# Fitting a minibinder to aspartate racemase

This site on an alphaproteobacterial aspartate racemase poses a mixed chemical problem. Its strands expose backbone groups that need hydrogen-bond partners, while nonpolar and acidic side chains lie close together around them. A 63-residue minibinder meets this surface with one strand, two helices and their loops. All structures and binding effects here are computed predictions; none comes from experiment.

Target sequence: MLIRSLDFATIESLQASGRWEDAGDILNREAKALERGGADFIILATNTMHKLADAMMQGVSIPLLHIADATAARIKQQDLRTPGLMATAFTMEQSFYVDRLKAAGLSYILPDAPDRAETHRIIYEELCRDVITADSGTAYRDIAARLVERGADCLILGCTEVGMLLNQELVAVPVFDTTLIHCDAALAMALDD

Starting binder: GERIMKVKMGLIYFDDQDSKRYLEAFAERFRLLIAEDEGDPNSQIAAAEFKKVLQQLEDIVNQ

Predicted complex (target, then binder):
Amino acid sequence: MLIRSLDFATIESLQASGRWEDAGDILNREAKALERGGADFIILATNTMHKLADAMMQGVSIPLLHIADATAARIKQQDLRTPGLMATAFTMEQSFYVDRLKAAGLSYILPDAPDRAETHRIIYEELCRDVITADSGTAYRDIAARLVERGADCLILGCTEVGMLLNQELVAVPVFDTTLIHCDAALAMALDD
Amino acid sequence: GERIMKVKMGLIYFDDQDSKRYLEAFAERFRLLIAEDEGDPNSQIAAAEFKKVLQQLEDIVNQ
């Protein structure tokens, strides 16, 4: 496996100052280095930086295995159509993830504004600090139940933290963990004959 | 079938928590593959390759 490391603070600073082309150029340089090094495909080991995927892949001949595409393909393989999405507010409220679900022919349902805020609060105030509470477990099950009531036929767990409180045993619909699906899709590509 | 790495992965990661948790999940997948191959003499070459990749991931996660 060929590996390239990037400084998150550098990319975040460029984006915060409106220098999106410069952020994309850094990722594009790394993608080209992987191609020249003999990589057959690229994976981006993150949920959020996939918003730069198009800029990263300019002039790159080898494919990117995009985390949203891998998740959408798995949902479609099970004949499901309308995932509810639970993730950070960044992932739920920006278009880069849900636009790929739509392009794959899926619908999607987001939690309402209070439930998005609670989903996000529990991630950053509790789960990122390894704090697991019964109250937050109940809150997440209730948010998931409301998504199902509104027509979700499955759930996407759009970051690893949500999976600390929700799993297949706790919800009435199929669960799709984006990180695990992406890891499995990458292994399937690497092992494929 | 043979479980060998025939296609070379190129991985980009960041020095943030999101990438760290991703790489921890990926390392766990390689541990599972290695455990499945234990006791199968036809998988020894694949197990060595998986252990090499696992070491790369563990070196990143544990720094």

Each round tests replacements in the binder against the baseline, the best design so far.

## Round 1

What does R21->K/A25->V do in the binder's first helix?

Predicted binding stays about the same, so the baseline stands. Lysine loses arginine's salt bridge to target E161, while valine reaches target L180 and C183, which alanine only grazes. The effects may cancel, or both may be small.

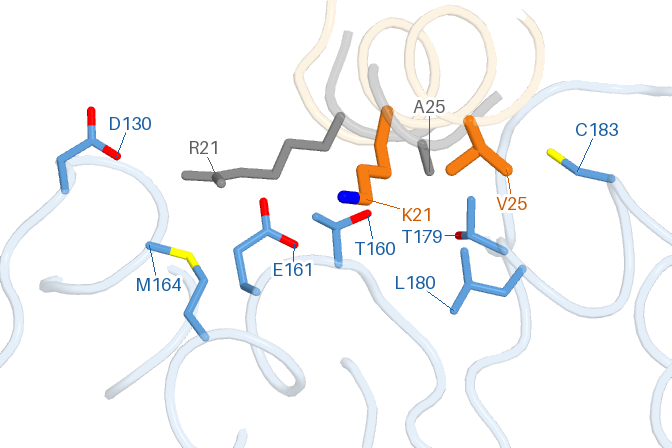
R21->K/A25->V is shown with old side chains in gray, new ones in orange and target residues, including E161, L180 and C183, in blue. The close-ups each come from a single predicted structure, whose polar contacts are dashed; some don't hold up in repeat predictions, and the text doesn't count them.

## Round 2

How does D18->E/Y22->F fare in the same helix?

It is expected to make little difference and is not kept. Glutamate trades a hydrogen bond to target T46 for bonds to N47 and T48. Phenylalanine loses the hydrogen bond to target H182 but preserves the ring's packing, suggesting that the hydroxyl is dispensable.

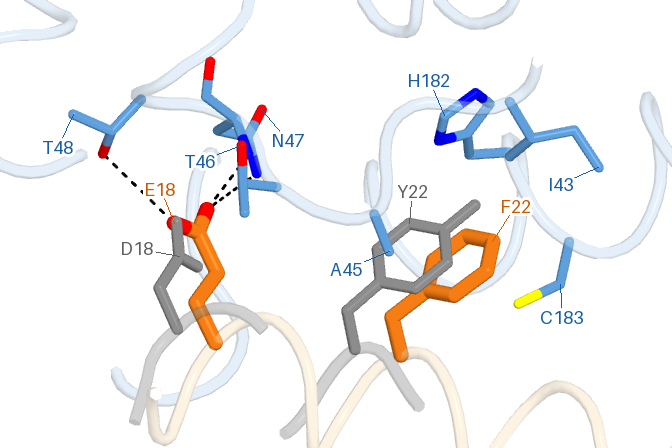
D18->E/Y22->F appears with target T46, N47, T48 and H182.

## Round 3

What follows from L11->Y/D15->K/R21->Y?

The set is predicted to impair binding and is dropped. On the binder's strand, Y11 keeps leucine's contacts and adds target I3. In the following loop, K15 removes a like-charge pairing with target D7 but loses a hydrogen bond to the F8 backbone. Binder Y21 gives up the salt bridge. No single replacement can be blamed.

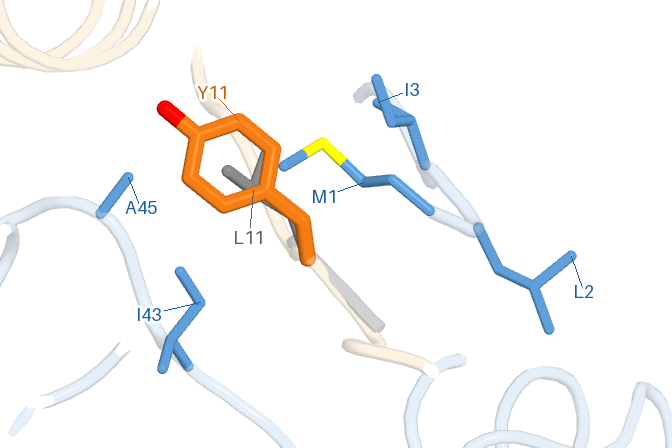
L11->Y is drawn among target M1, I3, I43 and A45.

## Round 4

How does M5->G/V7->G/Y13->A compare with the baseline?

This variant is expected to be a weaker binder and is set aside. In the binder's opening loop, M5 has little contact to lose, but G7 gives up valine's hold on target F41 and A190. On the strand, A13 keeps its backbone bonds but loses side-chain contact with target I3, R4 and S5. Lost packing and a more flexible loop are plausible causes.

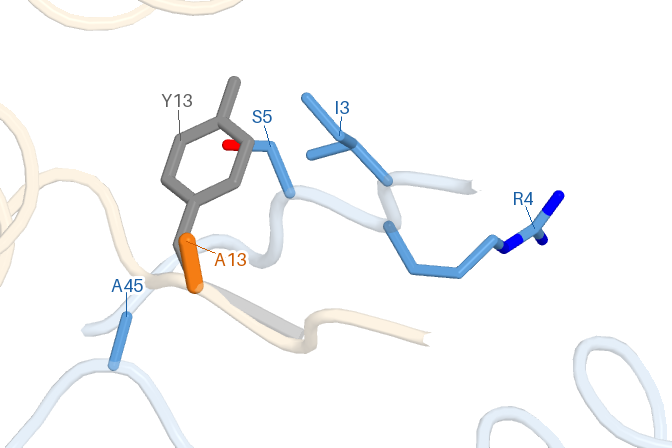
Y13->A lies beside target I3, R4 and S5.

## Round 5

What is the effect of F14->H/R21->E/L23->A?

It is expected to hurt, leaving the baseline unchanged. At the strand's end, the more polar H14 loses target F8, L27 and L44 as packing partners. In the first helix, E21 brings negative charge near target E161, and A23 no longer reaches target A45. Any of these could contribute.

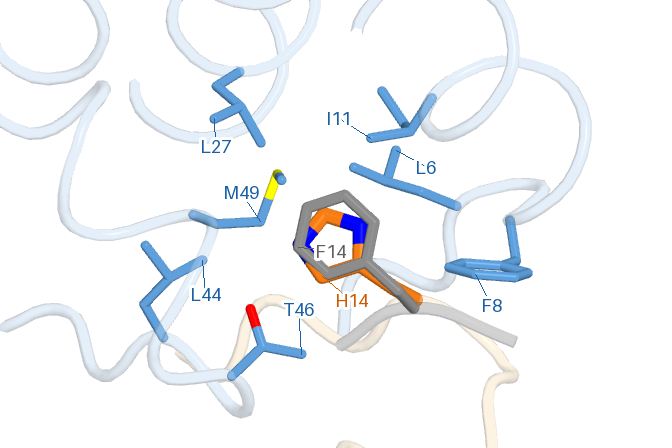
F14->H is shown among target L6, F8, L27, L44 and M49.

## Round 6

What happens with F30->T in the first helix?

This replacement is predicted to improve binding and enters the baseline. Threonine only brushes target L187, which phenylalanine rests against. However, binder F50 now reaches that leucine, and binder R29 gains target L180 and C183. The smaller residue may let its neighbors settle closer.

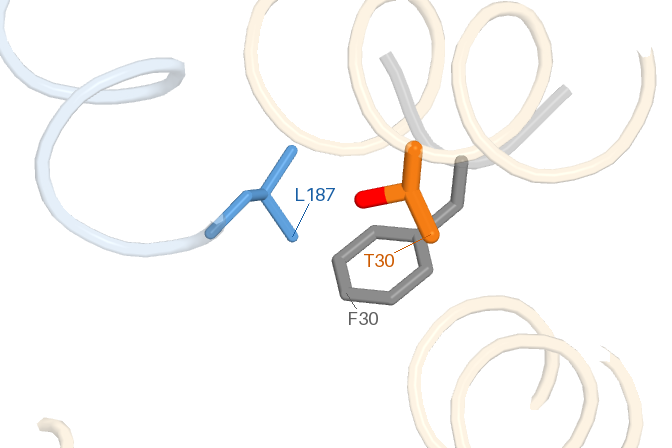
F30->T appears next to target L187.

## Round 7

Where does M9->F/L11->W/Y22->Q lead?

The result is expected to be a far weaker binder and is discarded. On the strand, F9 loses target A186, while W11 loses target M1 but gains I3 and I43. Binder Q22 loses target H182 and C183, which both tyrosine and phenylalanine reach. Removing that ring or crowding the strand could explain the drop.

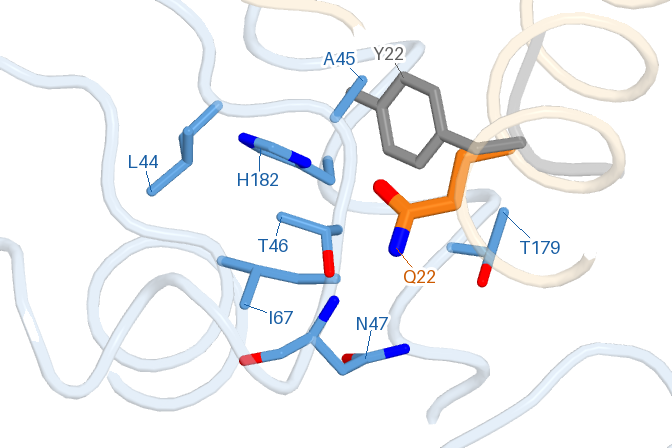
Y22->Q is drawn with target A45, T46, T179 and H182.

## Round 8

What does I12->M do on the strand?

The prediction is essentially unchanged, and isoleucine stays. Methionine keeps the backbone bonds to target I43 and A45 and adds contact with L27, A31 and M56. The pocket seems to accept a longer nonpolar chain without rewarding it.

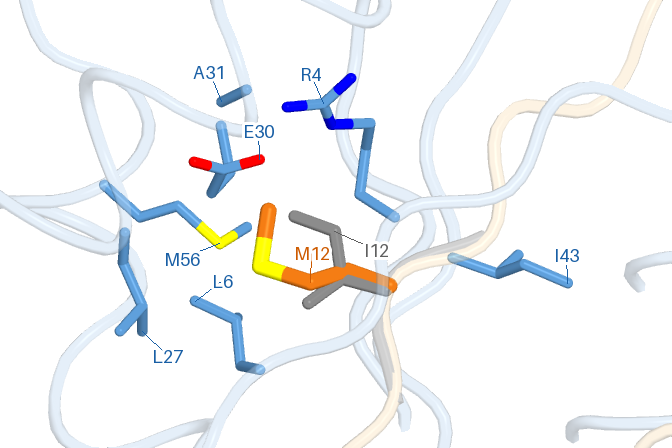
I12->M sits among target L6, L27, A31 and M56.

## Round 9

How does D16->W fare in the loop after the strand?

No clear change in binding is predicted, so it is not adopted. Both residues touch target F8, and the large ring finds no additional partner.

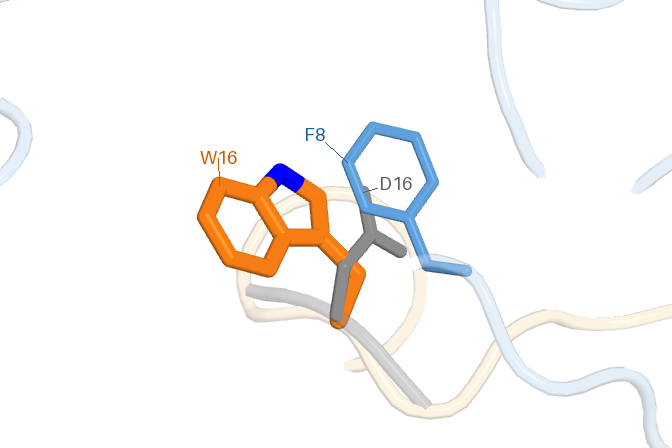
D16->W is shown beside target F8.

## Round 10

What comes of Y13->W?

Binding is expected to be similar, and the baseline holds. Tryptophan keeps the backbone bonds to target R4 and L6 and still touches S5. It loses packing against target I3 and R4 and the hydrogen bond to S5, so those interactions appear inessential.

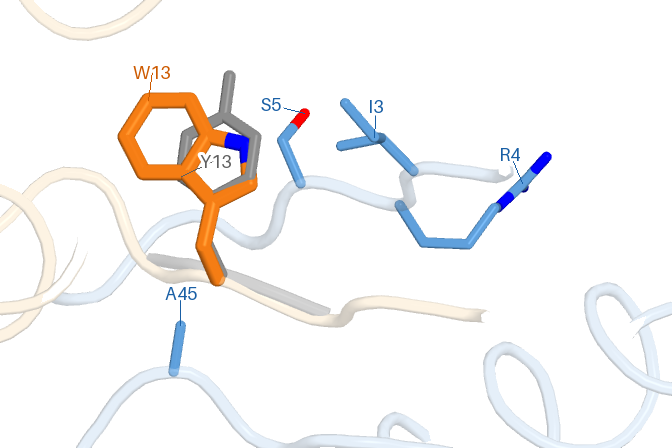
Y13->W appears with target I3, R4 and S5.

## Round 11

How does I4->H/V7->R/R21->M affect the design?

The set is expected to help, and all three replacements carry forward. In the opening loop, position 4 remains peripheral. Binder R7 keeps valine's contacts, reaches target D192 and hydrogen-bonds to the backbones of M189 and D192. Binder M21 still touches target E161 but loses this baseline's salt bridges to D130 and E161 and its bonds to the L127 and C128 backbones. Arginine's reach toward the target's acidic tail is a plausible source of the gain, though it is not tested alone.

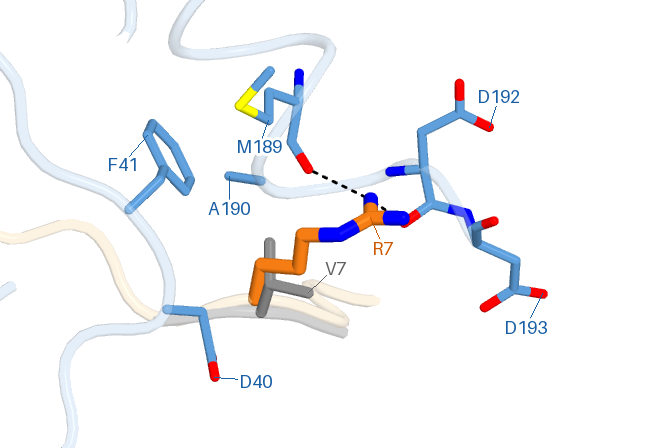
V7->R is drawn with target D40, F41, M189, A190 and D192.

## Round 12

What does L11->V/Y13->F/F14->I do to the strand's fit?

Predicted binding holds roughly level, and the set is not kept. Binder V11 exchanges target A45 for I43, F13 loses the hydrogen bond to target S5, and I14 retains target L6, F8, T46 and M49 while losing I11, L27 and L44. Preserved backbone pairing and nonpolar character may explain the tolerance.

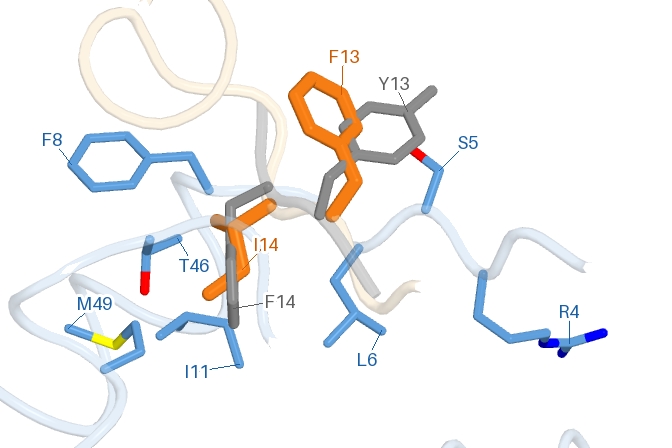
Y13->F/F14->I lies beside target S5, L6, F8 and M49.

## Round 13

What follows from L23->Q in the first helix?

It is predicted to impair binding, so leucine remains. Glutamine still touches target A45, but binder F14 loses target I11, and binder D15 loses its backbone bond to target L6. As the set containing A23 also fares worse, leucine's nonpolar bulk may support the nearby strand and loop.

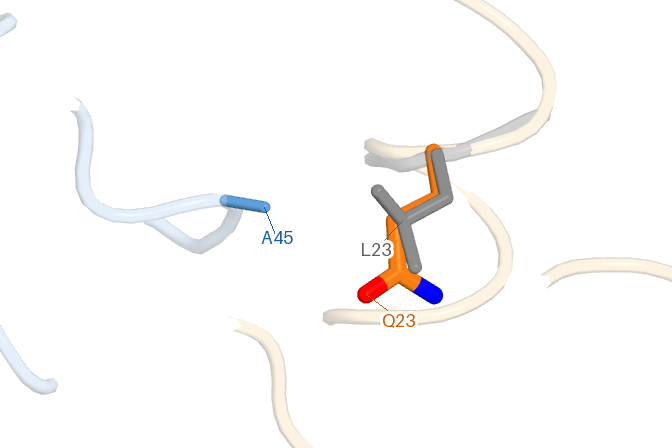
L23->Q is shown near target A45.

## Round 14

How does R3->P/L11->H/F50->Y compare?

A much weaker binder is expected, and the baseline stays. Both P3 in the opening loop and Y50 in the second helix keep their predecessors' contacts. Binder H11 exchanges target A45 for I43, just as the tolerated valine does, so contacts explain little. Every set with a ring at position 11 fares worse, hinting at a shape constraint, although each includes other replacements.

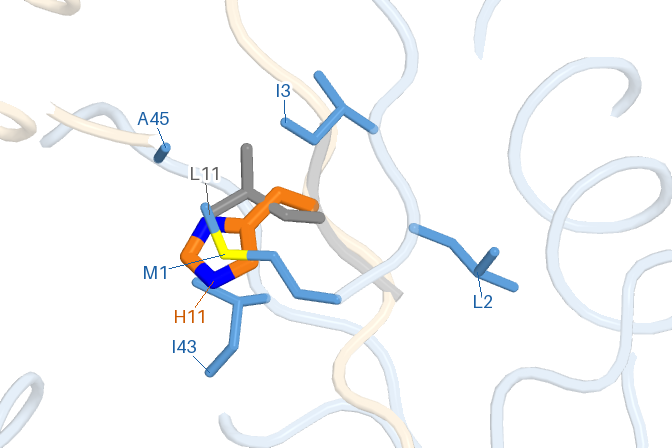
L11->H sits among target M1, I43 and A45.

## Round 15

What is the effect of F14->W/D18->E?

The pair is predicted to improve binding and joins the baseline. Tryptophan keeps phenylalanine's partners except target I11 and may fill the largely nonpolar pocket more fully. Glutamate loses the hydrogen bond to target T46 but adds packing against T48. D18->E brings no gain alongside Y22->F in round 2, which points toward tryptophan without isolating it.

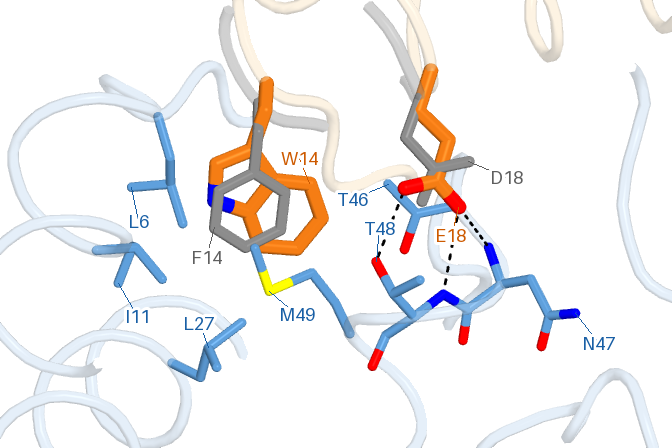
F14->W/D18->E appears with target L6, L27, T46, T48 and M49.

## Round 16

What happens with A25->G/V53->I, one replacement in each helix?

The pair is expected to be neutral and is not retained. Position 25 only skims target L180 and C183 either way, and isoleucine meets target M1 as valine does.

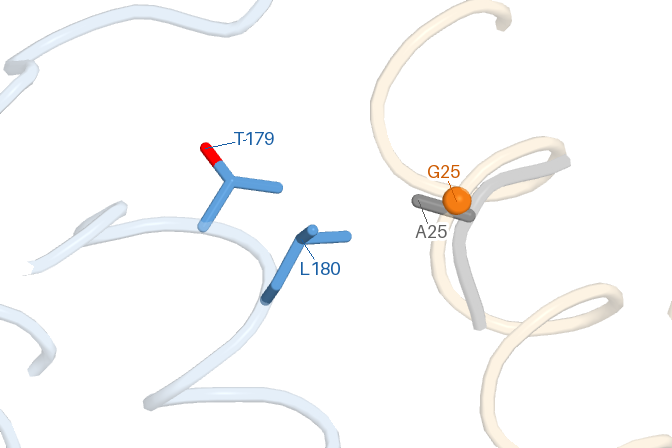
A25->G is drawn near target T179 and L180.

## What this target wants

The best design carries I4->H/V7->R/F14->W/D18->E/R21->M/F30->T and is expected to be a far stronger binder than the start.

Final binder: GERHMKRKMGLIYWDDQESKMYLEAFAERTRLLIAEDEGDPNSQIAAAEFKKVLQQLEDIVNQ

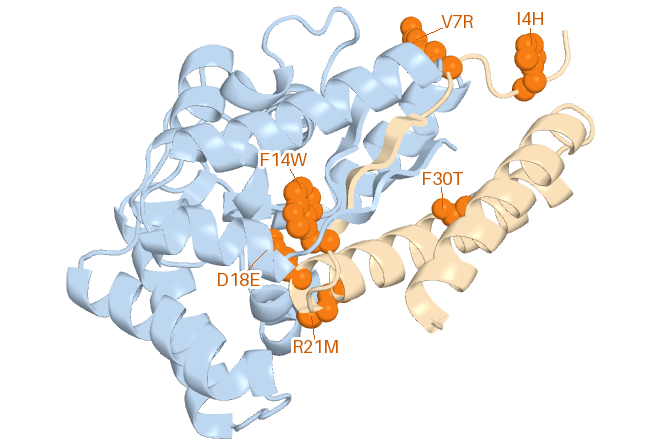
The final complex shows the target in pale blue and the binder in pale orange, with side chains that differ from the start as orange spheres.

The predictions favor a binder whose residues 8 to 15 pair through their backbone with target L2 to L6 on one side and D40 to A45 on the other. Along this stretch, they favor leucine or valine at binder position 11, isoleucine or methionine at 12, an aromatic ring at 13 and a large nonpolar residue at 14. The best version combines W14 with E18, which hydrogen-bonds to target N47 and T48.

In the binder's first helix, the preferred pattern is an aromatic ring at 22, leucine at 23 and threonine over phenylalanine at 30. Binder F26 also lies against the target but is never varied. Arginine at 7 appears to suit the target's acidic tail, while a salt bridge from 21 is not required. Extra bulk at 12, 16, 25 or 53 brings no evident benefit.

The predictions argue against glutamine at 23. Less certainly, because these replacements come in groups, they also argue against rings at 11, histidine at 14, glutamine at 22 and stripping the side chains from 7, 13 or 23.